Nanobody edits against an EthD family reductase

The binder covers a patch of an EthD family reductase from Actinomycetota where a helical stretch and the loop after it lie beside strand residues. The surface mixes hydrophobic side chains with polar and charged ones. The binder is a 112-residue nanobody, numbered sequentially rather than by an antibody scheme. Every structure and binding effect described here is a computational prediction, not a measurement.

Target sequence: MSKEPQTFAKWVVIWNLPPDTDVEAWEEWYWGHHVPLAIKMPGQVKYTVSKVEHVMYGAGYYRIAEQFFPDMDTLLASINSPEGKAVADDAGEFVVDLQLLASVETDVALDN

Starting binder: EVQLVESGGGLVQAGGSLRLSCVASGIEEISVLMAWYRQPPGNERDWVATIFTKFTNYADSVKGRFTVSRDNAKNTLYLQMNSLEPEDTATYYCWDLYHRIWGQGTLVTVSS

In silico complex, binder last:
Amino acid sequence: MSKEPQTFAKWVVIWNLPPDTDVEAWEEWYWGHHVPLAIKMPGQVKYTVSKVEHVMYGAGYYRIAEQFFPDMDTLLASINSPEGKAVADDAGEFVVDLQLLASVETDVALDN
Amino acid sequence: EVQLVESGGGLVQAGGSLRLSCVASGIEEISVLMAWYRQPPGNERDWVATIFTKFTNYADSVKGRFTVSRDNAKNTLYLQMNSLEPEDTATYYCWDLYHRIWGQGTLVTVSS
């Protein structure tokens, strides 16, 4: 049975906090205000956020957010939607070193 | 039909300034992600700057000299180019990732 691997489009957002940020207040805003806005972005099928615990090598970042979409067209429409613009505007003054990536993700089967 | 039209190119002496415009038509609002590219004579098209909502990023070769901005009410993307150098000579294109369209380009020639 020959099938193409399942693929998704993934929006990846990586950032640092501005200097002198009150981290506890930032996290309260993030979970209480920002994440609820991001949940409303249309077309996503999975949404994960992570906090960087250790920088093992290279540039350091504070958090990573990942949003998964069925395809790139759906991803691009989502970030260009009113909801996507609202999320970006909400983040504006609260993040620095922003990295924005749109990628194609393929599940790789593991030997289990 | 979505179209992008660049303008503002021309001949300028080294050290001079130009402001490029990219006007979008056929849409209610320009896309959240817009970019400028340039193609030097006889070379490949190179990335210059990206604007995502109000977040901006620049190629190292233009950082500090060029500023990308947008006016959503006018459906216009701008590139302010200061301290121009002969190696900035190129045809400049605006790019709309969501609609996957390029403008026709505007030629900038920087003389010694």

At the start, the binder's CDR1 sets Glu29 and Val32 against the target's helical stretch, with Glu29 salt-bridged to target Lys85. CDR2 contributes Phe52, Thr53 and Phe55 around target Ala88. In CDR3, Leu97 and Tyr98 lie on target Leu76, and Arg100 pairs with target Asp73. Edits are always to the binder, and each mutant is built from and compared with the current lead, initially this design.

The first mutant, Thr53→Ser in CDR2, binds better than the starting design, according to the prediction. Serine keeps threonine's contact with target Ala88 and adds a hydrogen bond to target Asp89. Losing the methyl group may free the hydroxyl to face the carboxylate. Elsewhere, binder Phe55 reaches target Ala91, while binder Val32 loses its packing on target Ile79 and Asn80. Ser53 is carried forward.

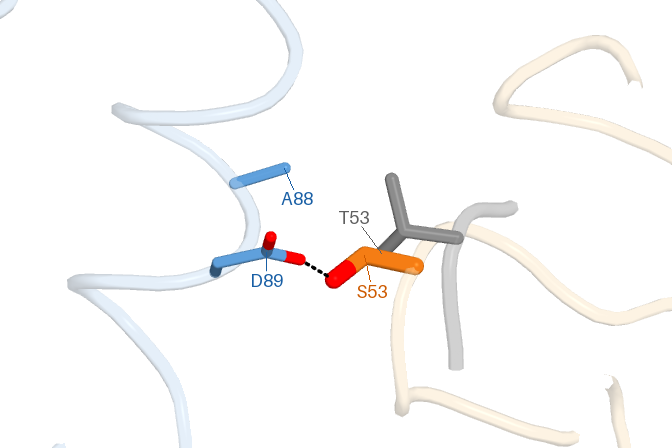
Thr53→Ser beside target Ala88 and Asp89, with the old side chain gray, the new one orange and target residues blue. Here and below, any dashes link polar atoms that lie close in one sampled model; only those that persist from model to model count as bonds in the text.

Tyr98→Asp in CDR3 reduces predicted binding. The tyrosine lies across target Leu76, Ala77 and Asn80; aspartate gives up Ala77 but hydrogen-bonds to Asn80. That bond apparently does not repay the cost of holding a charge against a partly hydrophobic helix face. Tyr98 stays.

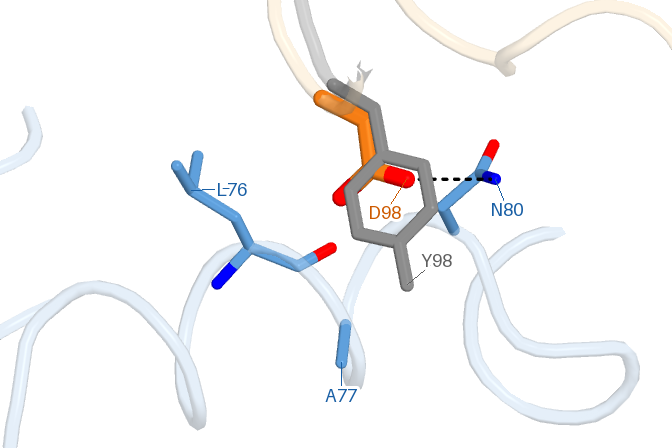
Tyr98→Asp with target Leu76, Ala77 and Asn80.

Upon Phe52→Asp in CDR2, modeling suggests, the binder loses much of its affinity. Phenylalanine rests on target Trp11, Ala88 and Leu100, whereas the mutant cannot be placed reliably on the target at all. A short, charged side chain is probably a poor match for this hydrophobic site, and the edit is dropped.

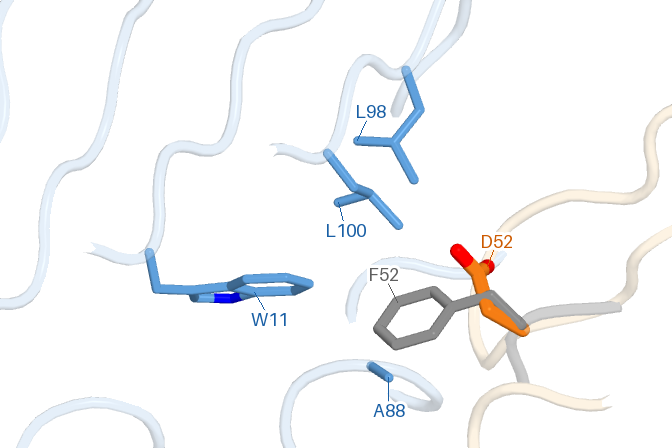
Phe52→Asp, laid onto the earlier design's pose, with target Trp11, Ala88, Leu98 and Leu100.

With Phe52→Tyr, the target is expected to find the binder a tighter partner. Tyrosine keeps the contacts with target Trp11, Ala88 and Leu100 and extends to target Leu98. No new hydrogen bond appears, so the benefit may come from filling the site more fully. The current lead now carries Ser53 and Tyr52.

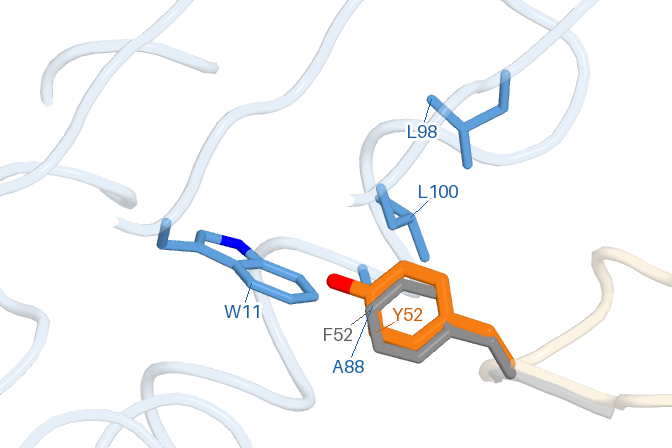
Phe52→Tyr with target Trp11, Ala88, Leu98 and Leu100.

The Glu28→Asp mutant is predicted to bind about as well as the current lead. Neither side chain makes lasting contact with the target from this CDR1 position, and the charge is the same. Glu28 is retained.

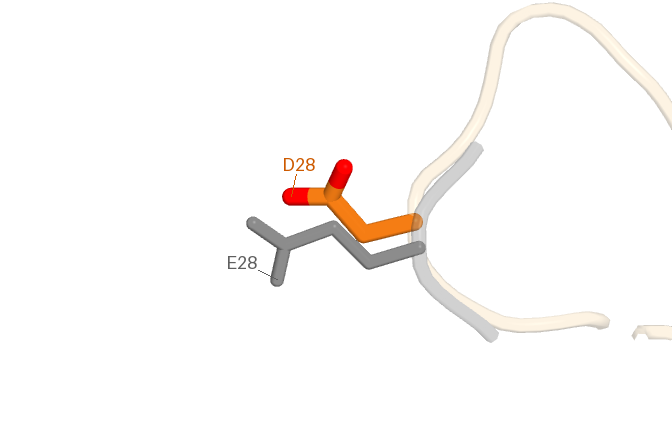
Glu28→Asp, with no target residue close enough to draw.

Tyr52→Ile sharply reduces computed binding. Isoleucine still touches target Trp11 and Leu100 but lets go of Ala88 and Leu98. Hydrophobicity alone seems insufficient here, since a branched chain lacks the reach and flat face of a ring. Tyr52 stays.

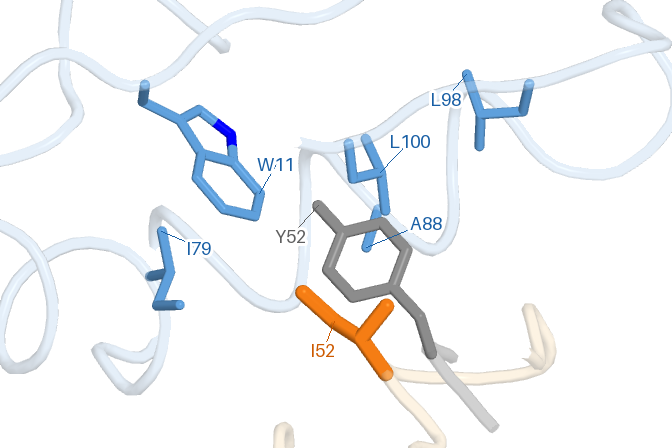
Tyr52→Ile with target Trp11, Ile79, Ala88, Leu98 and Leu100.

Modeling suggests that Tyr52→Val costs the binder a great deal of affinity. Of the tyrosine's target partners, valine keeps only Leu100. Its neighbors shift too: binder Ser53 leaves target Ala88, and binder Phe55 trades target Gly92 and Val95 for Ala88. New CDR1 contacts with target Ile79 and Asn80 do not compensate. The ring may therefore also help seat the rest of CDR2, and it is kept.

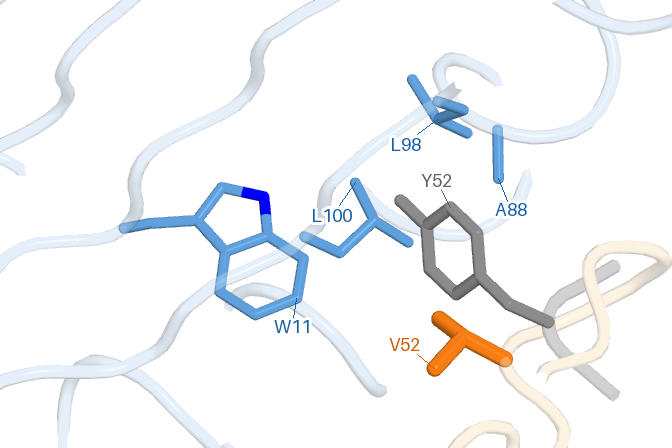
Tyr52→Val with target Trp11, Ala88, Leu98 and Leu100.

Engineering in Ser53→Pro and Tyr98→Gly together makes the binder a far looser partner in the model. Proline stays on target Ala88 but cannot hydrogen-bond to Asp89, and glycine only grazes target Leu76 where the ring covered the helix. Binder Glu29 also loses its salt bridge, although binder Ser31 and Lys54 gain hydrogen bonds. Either edit could be responsible, and neither is kept.

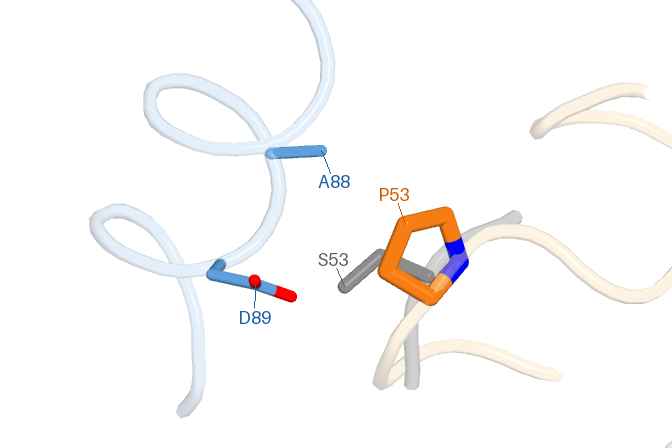
Ser53→Pro with target Ala88 and Asp89.

The Tyr98→Lys mutant binds worse than the current lead, according to the prediction. Lysine touches target Asn80 but abandons Leu76 and Ala77, while binder Val32 regains packing on target Ile79 and Asn80. Both signs of charge have now fared worse at position 98, suggesting that this helix face prefers a neutral partner. Tyr98 remains.

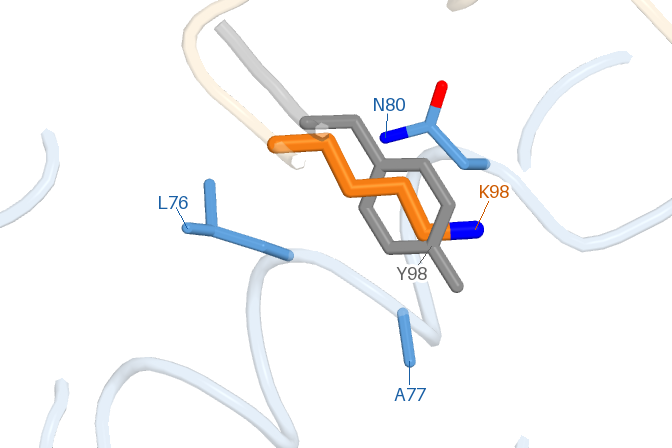
Tyr98→Lys with target Leu76, Ala77 and Asn80.

Ser53→Tyr greatly reduces predicted binding. Like serine, tyrosine contacts target Ala88 and hydrogen-bonds to Asp89, and it adds packing against Asp89. The contacts do not explain the loss, though a large, rigid ring may be hard to accommodate so close to the helix. Ser53 stays.

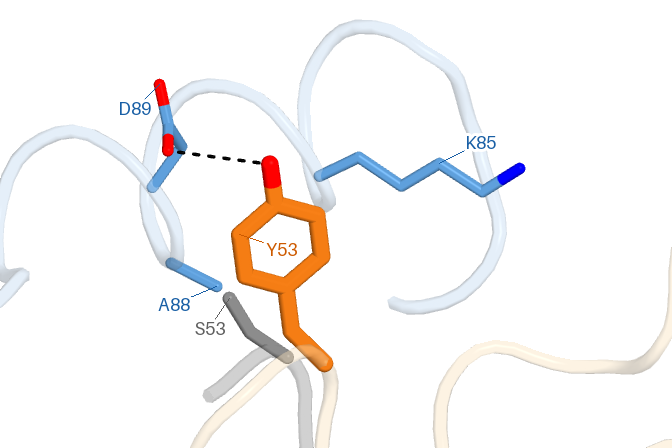
Ser53→Tyr with target Lys85, Ala88 and Asp89.

Upon Val32→Ala in CDR1, the modeled binder loses much of its affinity. Position 32 keeps its backbone hydrogen bond to target Asn80 and its contact with Lys85, but CDR2 rearranges. Binder Tyr52 moves from target Leu98 toward Ile79, binder Ser53 leaves target Ala88, and binder Phe55 exchanges target Val95 for Ala88. Valine's bulk plausibly helps hold Tyr52 in place. The edit is dropped.

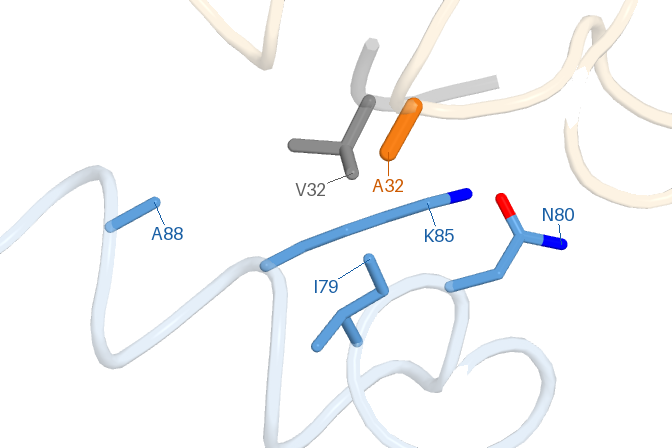
Val32→Ala with target Ile79, Asn80, Lys85 and Ala88.

With Ser31→Tyr and Val32→Tyr, the target is expected to find a much looser partner. Position 31 only brushes target Asn80, before and after. Tyr32 packs against target Asn80 and Lys85, and its hydrogen bond goes to the Lys85 backbone in place of valine's bond to Asn80. Binder Tyr52 again swaps target Leu98 for Ile79. Crowding at position 32 is a possible cause, but the edits are not separated, and both are dropped.

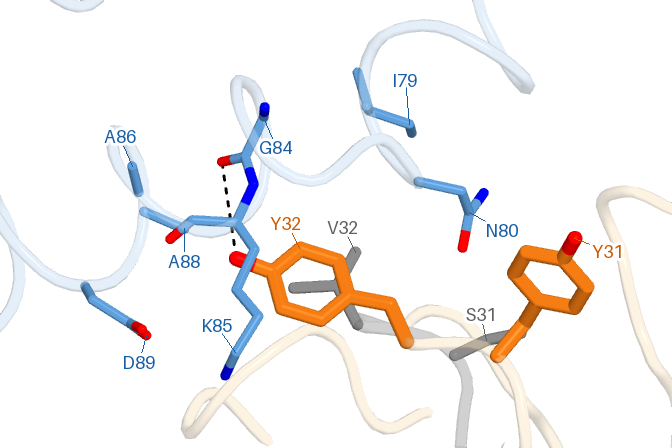
Val32→Tyr and Ser31→Tyr with target Ile79, Asn80, Lys85, Ala88 and Asp89 among the residues drawn.

The Ser53→Gln mutant is predicted to bind much like the current lead. Glutamine preserves the contact with target Ala88 and the hydrogen bond to Asp89, and also touches Lys85. CDR1 gains contacts along the helices while binder Leu97 loses target Leu76. A longer polar side chain thus seems acceptable if it is flexible, but Ser53 is retained.

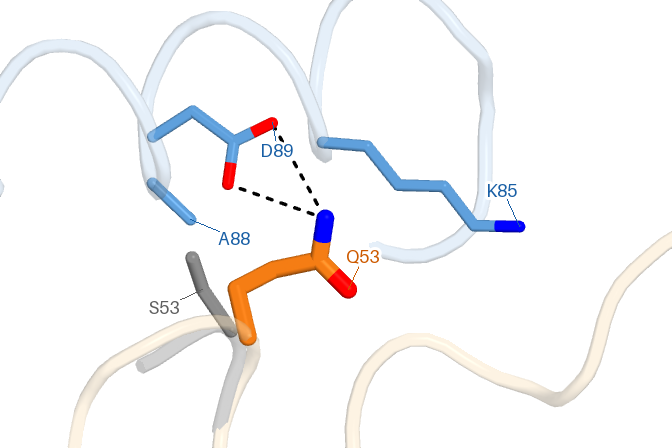
Ser53→Gln with target Lys85, Ala88 and Asp89.

Ile30→Leu and Val32→Ile together boost predicted binding. Position 30 goes from slight contact with target Lys85 to a backbone hydrogen bond with it. Ile32 keeps valine's contacts with target Asn80 and Lys85 and reaches Ile79 and Ala88 as well. Its extra carbon probably fills space between the helices, although neither edit can be credited alone. Both join Ser53 and Tyr52 in the current lead.

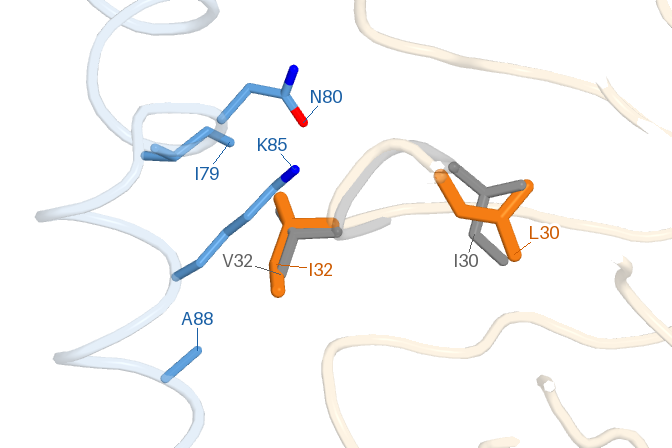
Val32→Ile and Ile30→Leu with target Ile79, Asn80, Lys85 and Ala88.

Modeling suggests that Glu29→Gly with Phe55→Tyr costs the binder much of its affinity. Glycine removes the salt bridge and most of the contact with target Lys85. Tyr55 keeps phenylalanine's packing on target Ala91, Gly92, Val95 and Leu98 and adds hydrogen bonds to the backbone of Ala91 and Gly92. The lost charge pair is a natural suspect, but burying the new hydroxyl could also carry a cost. Neither edit is kept.

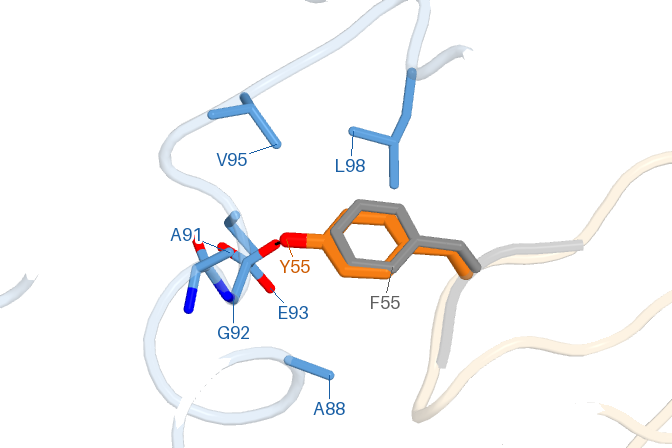
Phe55→Tyr with target Ala88, Ala91, Gly92, Glu93, Val95 and Leu98.

If Tyr98→Ser is introduced, the target is expected to find an essentially unchanged partner. Serine touches only target Asn80, giving up Leu76 and Ala77, while binder Ser31 gains a hydrogen bond to Asn80. The ring appears dispensable in this lead, so the earlier aspartate and lysine results may reflect charge more than lost packing. Tyr98 stays.

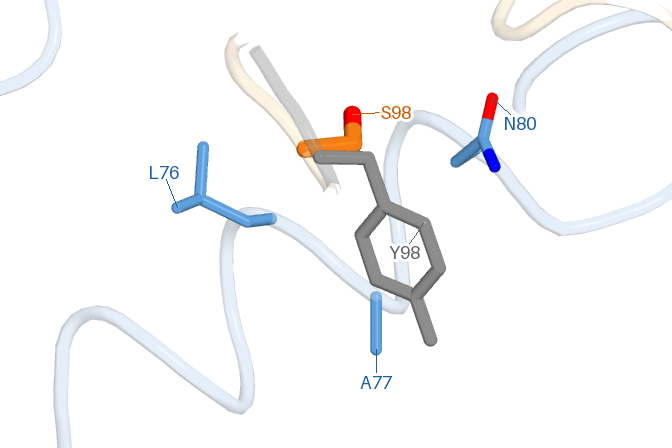
Tyr98→Ser with target Leu76, Ala77 and Asn80.

The Leu30→Phe mutant binds worse than the current lead, according to the prediction. Both residues make the same backbone hydrogen bond to target Lys85, so the contacts offer no explanation. The larger side chain might disturb the shape of CDR1. Leu30 is retained.

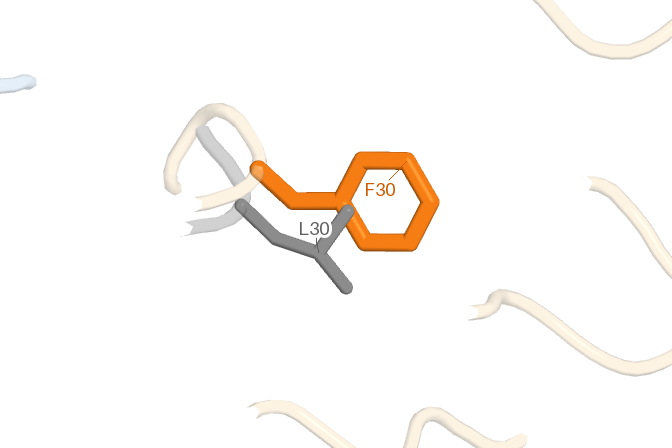
Leu30→Phe, with no target residue close enough to draw.

Ile32→Val combined with Tyr52→Ala greatly reduces computed binding. In the current lead these residues both touch target Ala88 and together span from Ile79 to Trp11; the mutant has no dependable bound arrangement. Earlier results make the missing ring the likelier cause, though this pair does not isolate it. Both edits are dropped.

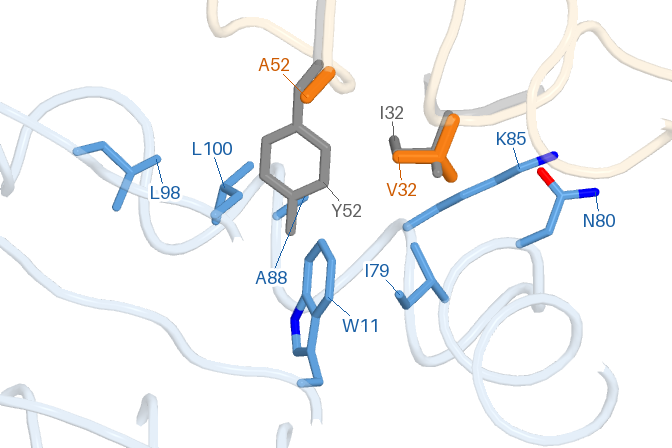
Ile32→Val and Tyr52→Ala with target Trp11, Ile79, Asn80, Lys85, Ala88, Leu98 and Leu100.

Upon Ile32→Val and Ser53→Gly, modeling suggests, the binder loses affinity. Valine retains target Ile79, Asn80 and Lys85 but no longer reaches Ala88. Glycine loses the hydrogen bond to target Asp89 and only skims Ala88. Both edits thin the contact around that alanine, and either may contribute. Neither is kept.

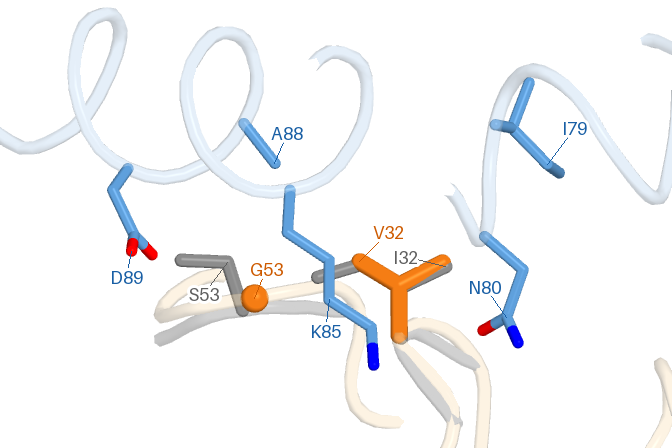
Ile32→Val and Ser53→Gly with target Ile79, Asn80, Lys85, Ala88 and Asp89.

The best design overall carries Ile30→Leu, Val32→Ile, Phe52→Tyr and Thr53→Ser. It is predicted to bind far better than the starting design, and its interface is modeled with confidence.

Final binder: EVQLVESGGGLVQAGGSLRLSCVASGIEELSILMAWYRQPPGNERDWVATIYSKFTNYADSVKGRFTVSRDNAKNTLYLQMNSLEPEDTATYYCWDLYHRIWGQGTLVTVSS

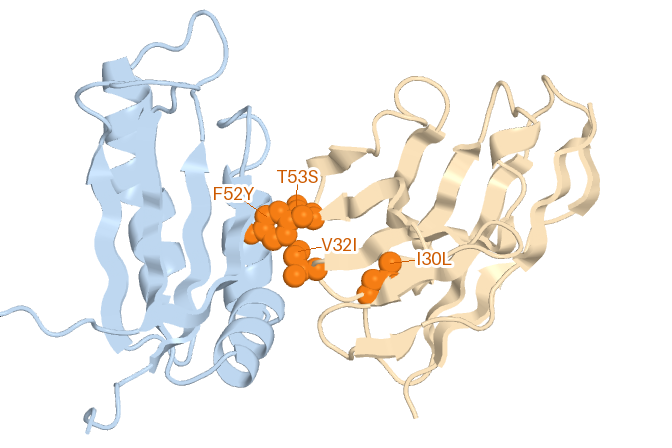
The final complex, with the target pale blue, the binder pale orange and the side chains that differ from the start as orange spheres.

The predictions favor a binder that surrounds target Ala88 with well-fitted side chains. Binder position 52 needs an aromatic ring, preferably tyrosine, over target Trp11, Ala88, Leu98 and Leu100; smaller aliphatic or acidic residues fare much worse. Position 32 suits a medium, branched hydrophobic residue, with isoleucine alongside Leu30 the best combination tried. Position 53 suits serine or glutamine, hydrogen-bonded to target Asp89.

Around that core, the favored design keeps binder Phe55 on target Ala91, Gly92, Val95 and Leu98, and salt bridges from binder Glu29 to target Lys85 and binder Arg100 to target Asp73, although none of these is tested alone. Binder position 98 accepts neutral tyrosine or serine. The predictions argue against a charge at 98, alanine at 32, phenylalanine at 30 and tyrosine at 53, and show that an added hydrogen bond need not mean tighter modeled binding.